The target is prefoldin subunit beta from Methanothrix thermoacetophila.

Target sequence: MSGELPPQVQNQLAQLQQLQQQAQALVAQKSQIELLKKEAEAAIKELDKSPDDVVVYKNVGELMLRSDKATLMTELKERVDLLDLRLKTVAKQEERIQSRFNQLQDQLRQSLGQMPPRGG

Starting nanobody, numbered sequentially along the chain: EVQLVESGGGLVQPGGSLTLSCAASGSTFIPNVMAWYRQAPGKKRELVAGIDTGGDAEYMDSVKGRFTISRDNAKNSVYLQMNSLRAEDTAVYYCAAVNDPGGLFNTYWGQGTLVTVSS

Here is the predicted structure of the unmutated complex.
């Protein structure tokens, strides 16, 4: 017990650590979504260059299923829309995590400022 | 098997209101994003609104201020409150759900519900 922080301060530190972990996970999610969007856009560009009757396949889990240019083009564009939507919501989540982090950091400073001075 | 089931479509006068609902049955996950698309006759399907698990929403410009998307994560359901309806809102409305764990991006679609705005 000696040398341990008060329970309120321990809880605030744990919450800060949890928020930092959430922020790191969100950055990783953002990077993955951006990669998927870049891949879908590249596929759209290559497909657009192709003849209308090109034989195309799409991956569904472990399967490669035959499709056609018109269907796949539509599916890819809708996929980009949803990836963009996800990126926009991630940006709002980033703002909230930062705001919550700043608020908790101020609370921690107040809690530490109320602790007795170090006795040496 | 995940199935999205839409309801709430119908015939309404311009300026009227409707609430669309969509439930994800058979799902063992909470979708990262739920969204509404619509398709008017002879047009491509377009994104209307989307919402994530935390309630952050995005809207196409033409529906901002008139439509409100919401969701109930416990029921795996998404809703679209449509106010001040116009003739150009006439379309089949489709529910979509996205689950993107670990870099996967799985999309599920409903069968659609018809909304007709006519005097």
């Amino acid at each position: 017990m000696s040398g341990e922080l008060p329970p309120q301060v321990q809880n605030q530190l744990a919450q800060l650590q949890q928020l930092q972990q959430q922020a790191q996970a969100l950055v990783a999610q953002k990077s993955q979504i951006e990669l998927l969007k870049k891949e879908a856009e590249a596929a759209i560009k290559e497909l657009d260059k192709s003849p209308d009757d090109v034989v195309v396949y799409k991956n569904v889990g472990e399967l490669m299923l035959r499709s056609d240019k018109a269907t796949l083009m539509t599916e890819l564009k809708e996929r980009v829309d949803l990836l963009d939507l996800r990126l926009k919501t991630v940006a709002k989540q980033e703002e909230r995590i930062q705001s919550r982090f700043n608020q908790l950091q101020d609370q921690l400073r107040q809690s530490l400022g109320q602790m007795p001075p170090r006795g040496g | 098997e995940v199935q999205l089931v839409e309801s709430g479509g119908g015939l309404v006068q311009p300026g009227g209101s409707l609430t669309l609902s969509c439930a994800a049955s058979g799902s063992t996950f909470i979708p990262n994003v739920m969204a509404w698309y619509r398709q008017a006759p002879g047009k491509k399907r377009e994104l209307v609104a989307g919402i994530d698990t935390g309630g952050d929403a995005e809207y196409m410009d033409s529906v901002k201020g008139r439509f409100t998307i919401s969701r109930d994560n416990a029921k795996n359901s998404v809703y679209l409150q449509m106010n001040s309806l116009r003739a150009e809102d006439t379309a089949v409305y489709y529910c979509a759900a996205v689950n993107d764990p670990g870099g996967l991006f799985n999309t599920y679609w409903g069968q659609g519900t018809l909304v007709t705005v006519s005097s």

All structures and outcomes here are computed, not measured.

## Trial 1: Two CDR3 positions

Together, the binder swaps G102->Y and F105->L rank lower than the starting design, which remains the parent. Y102 only grazes target Q32. F105 lies against target L36, R79, L82 and L83, whereas leucine gives up the packing on R79 and L82, suggesting that it covers this largely nonpolar patch less well.

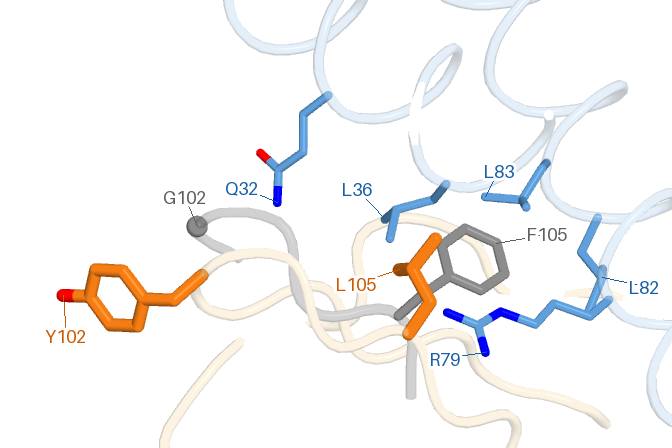
G102->Y and F105->L near target Q32, L36, R79, L82 and L83, with old side chains gray, new ones orange and target residues blue. Each close-up shows one of several predicted models, with close polar atoms joined by dashes; a bond that most other predictions lack is treated as absent in the text.

## Trial 2: Lysine and leucine

The pair D56->K and G103->L is predicted to be very harmful. In the parent, D56 forms a salt bridge with target R96, and the G103 backbone hydrogen-bonds to target Q32. The variant cannot be placed reliably, so repulsion between lysine and R96 is only a possible cause.

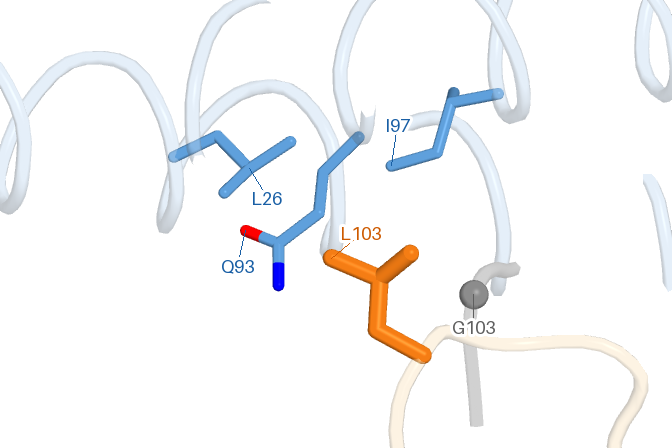
G103->L, with the old binder overlaid on the new pose, near target L26, Q93 and I97.

## Trial 3: Tryptophan and methionine

With N32->W and F105->M, the design ranks slightly lower. Tryptophan rests on target R86, as asparagine does. Methionine keeps much of the phenylalanine's packing but loses target L36 and the backbone hydrogen bond to R79, which may account for the small cost.

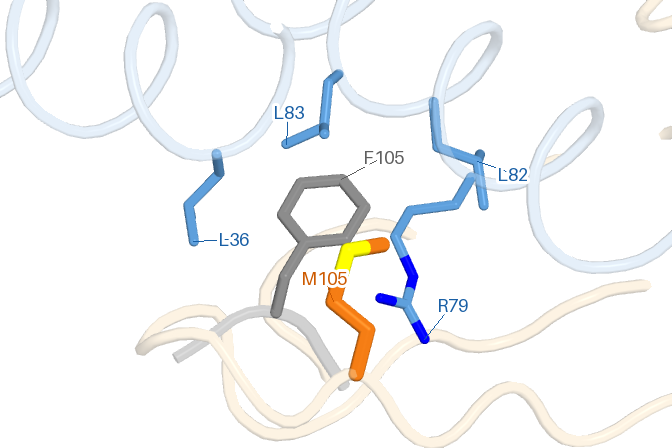
F105->M beside target L36, R79, L82 and L83.

## Trial 4: Acids and amides

Combining N32->D with E58->Q ranks far lower. The parent's N32 touches target R86, while its E58 lies along target L85 and K88 and pairs with K92. Neutral glutamine cannot form that salt bridge, a plausible loss, though there is no dependable pose to inspect.

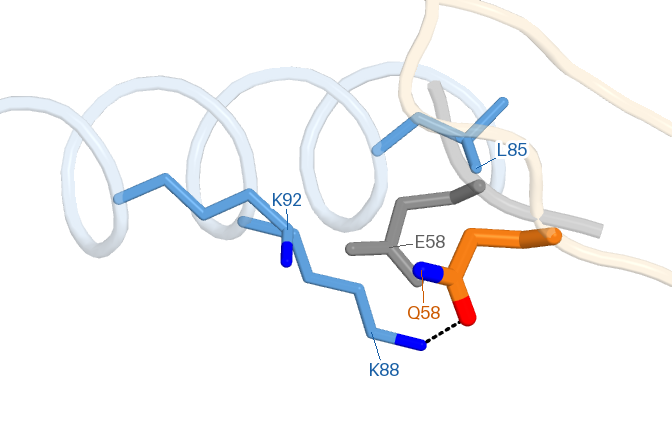
E58->Q with target L85, K88 and K92.

## Trial 5: Neighbors in CDR1

N32->D and V33->L are predicted to be slightly helpful, and both enter the parent. The longer leucine keeps target L85 and R86 and also reaches L82, while D32 only brushes R86. Binder L47 also settles against target D81 and L85. Added nonpolar contact may explain the gain.

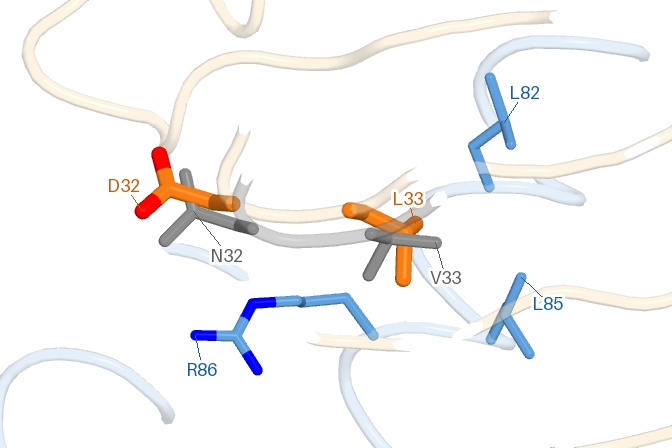
N32->D and V33->L beside target L82, L85 and R86.

## Trial 6: Arginine and isoleucine

The design carrying L104->R and T107->I ranks higher and becomes the parent. Position 104 loses its backbone hydrogen bond to target R79, and the new arginine finds no lasting partner. Isoleucine retains target L82 and adds packing on R79, so replacing threonine's hydroxyl with hydrocarbon may suit this surface.

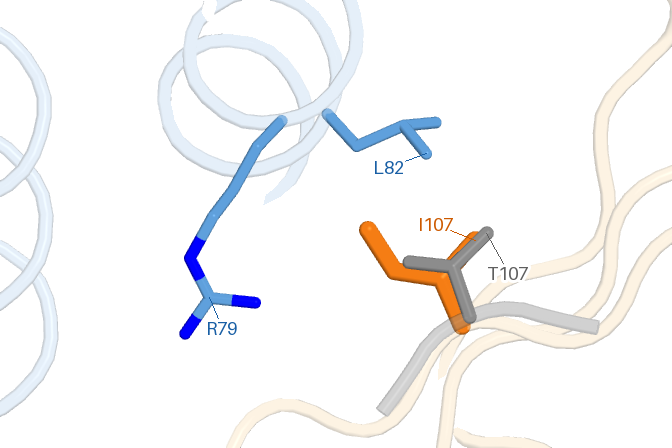
T107->I against target R79 and L82.

## Trial 7: One swap in each loop

P31->F, A57->T and N106->D are predicted to be helpful as a set, and all are carried forward. The contacts do not explain why. Binder positions 31 and 106 have no stable contact before or after, and position 57 keeps its backbone hydrogen bond to target K92.

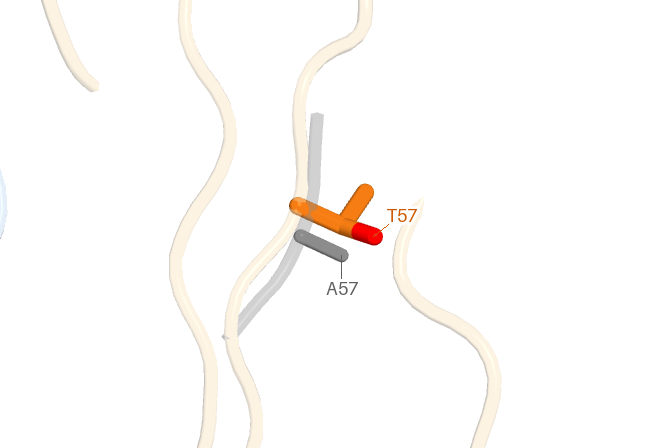
A57->T, with no target residue near enough to draw.

## Trial 8: Three aspartates

Making D52->E, D56->Y and D100->L gives a lower-ranking design. E52 adds packing on target R86, Y56 on target Q93, and L100 on target L83. However, D56's salt bridge to target R96 disappears, as do D100's links to target Q29 and R86. The extra packing apparently cannot replace these polar interactions.

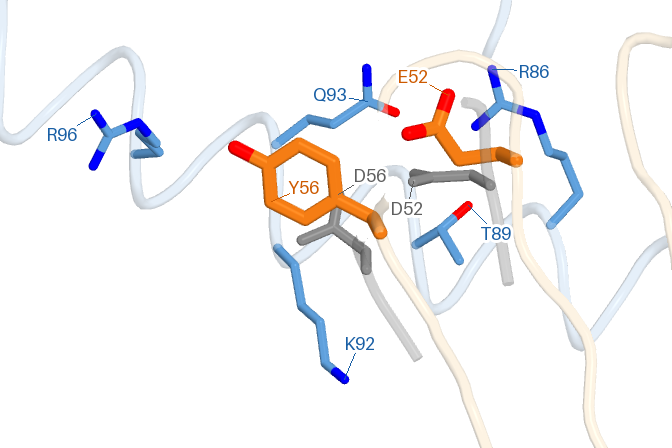
D52->E and D56->Y among target R86, T89, K92, Q93 and R96.

## Trial 9: Leucine and tyrosine

G103->L with F105->Y ranks far below the parent. Leucine makes no persistent contact, while tyrosine gains hydrogen bonds to the target backbone at L82 and L83, so local contacts explain little. Binder D100 loses its salt bridge to target R86, perhaps because replacing the flexible glycine reshapes the loop.

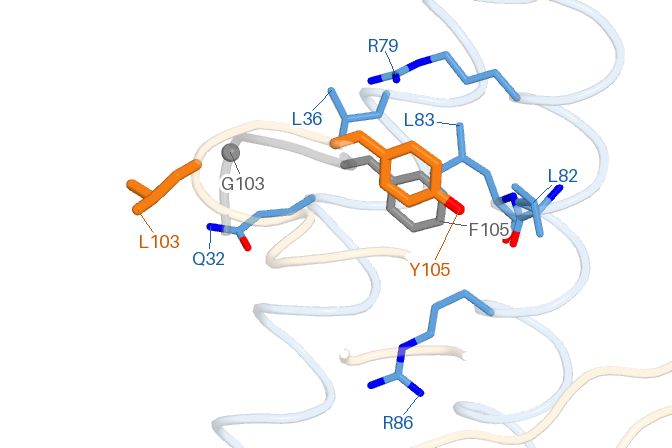
G103->L and F105->Y near target Q32, L36, R79, L82, L83 and R86.

## Trial 10: Revisiting CDR1

The reversions D32->N and L33->V are predicted to be harmful. N32 regains packing on target R86, and valine touches target L85 and R86 just as leucine does. Binder L47, however, loses target L85. This agrees with trial 5, although neither trial separates the two swaps.

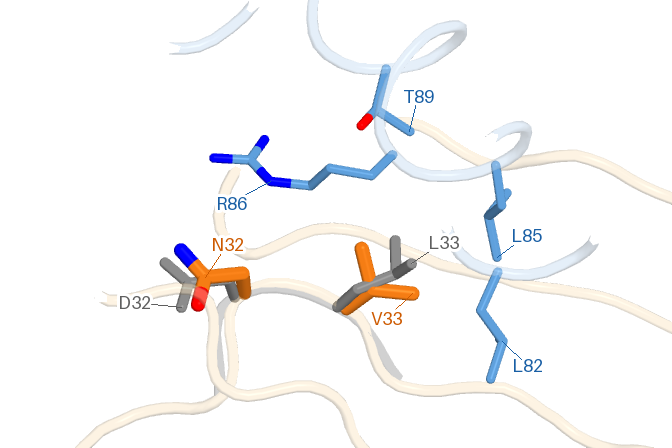
D32->N and L33->V beside target L82, L85, R86 and T89.

## Trial 11: Two tyrosines

Introducing D32->Y and E58->Y is predicted to be very harmful. No trustworthy pose emerges. The parent's D32 hardly meets target R86, whereas its E58 pairs with target K92. As in trial 4, losing that charge is a suspect, but the bulky rings may also matter.

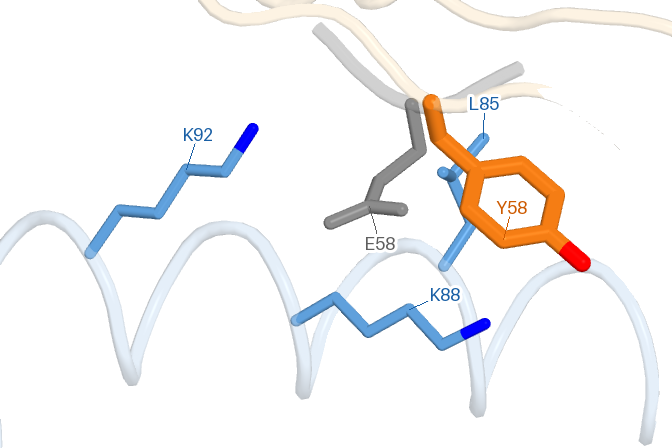
E58->Y with target L85, K88 and K92.

## Trial 12: Serine and methionine

The variant with D52->S and F105->M ranks lower. Serine preserves the contact with target T89. Methionine lies against target R79 and L83 but lacks the ring's contacts with L82 and R86, again suggesting that phenylalanine fills this site better.

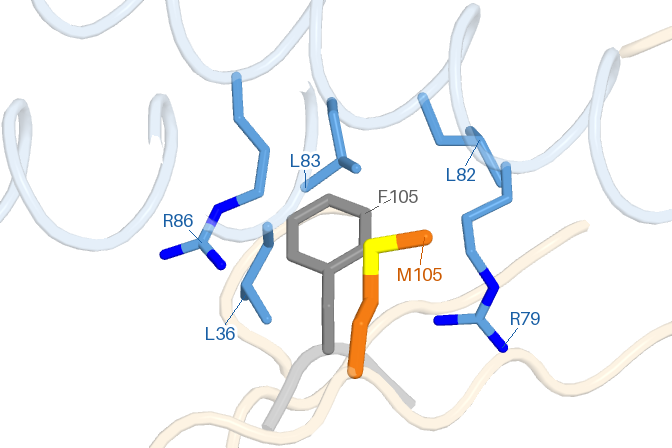
F105->M among target L36, R79, L82, L83 and R86.

## Trial 13: Two acids and a glycine

Taken together, D56->Y, E58->M and G103->H are predicted to be harmful. Y56 and M58 still lie against the helix, but the salt bridges to target R96 and K92 are gone. Histidine, like glycine, only skims target Q32 and L36. Lost charge pairing seems the likeliest cause.

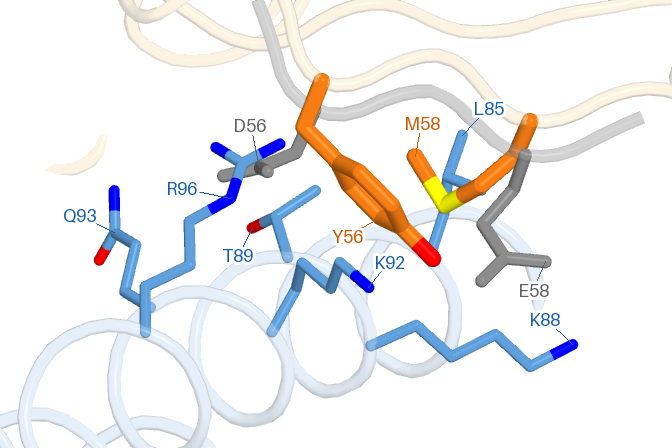
D56->Y and E58->M along target L85, K88, T89, K92, Q93 and R96.

## Trial 14: Two charges in CDR3

D100->F and R104->V rank slightly lower. Phenylalanine trades polar bonds to target Q29 and R86 for packing on L82, L83 and R86, while valine loses a faint contact with target L36. Binder D52 takes up a salt bridge with R86, which may soften the cost.

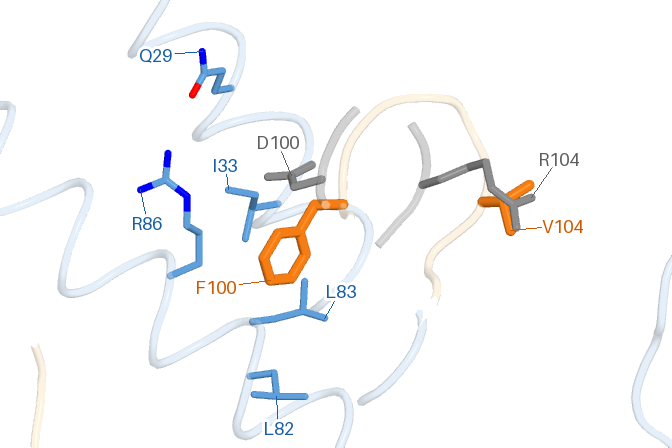
D100->F and R104->V near target Q29, I33, L82, L83 and R86.

## The resulting design

The best design comes from trial 7 and ranks far higher than the start, with a moderately confident predicted interface. It carries P31->F, N32->D, V33->L, A57->T, L104->R, N106->D and T107->I.

Final sequence: EVQLVESGGGLVQPGGSLTLSCAASGSTFIFDLMAWYRQAPGKKRELVAGIDTGGDTEYMDSVKGRFTISRDNAKNSVYLQMNSLRAEDTAVYYCAAVNDPGGRFDIYWGQGTLVTVSS

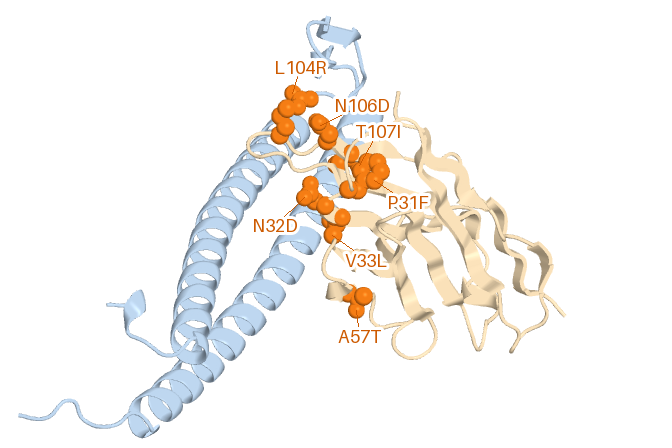
The final complex, with the target pale blue, the binder pale orange and changed side chains as orange spheres.

## What this target wants

The predictions favor nonpolar side chains over target L82, L83 and L85: phenylalanine at binder position 105, with aliphatic L33, L47, V98 and I107 around it. Charged partners flank this patch. Binder D56, E58 and D100 pair with target R96, K92 and R86, respectively, while framework Y37, R45 and W109 gather at target E78.

The predictions disfavor removing those three acids, replacing F105 with leucine, methionine or tyrosine, and enlarging G103. Since every trial combines swaps, each preference is an inference. The overall pattern favors modest additions of hydrophobic contact that leave the salt bridges intact.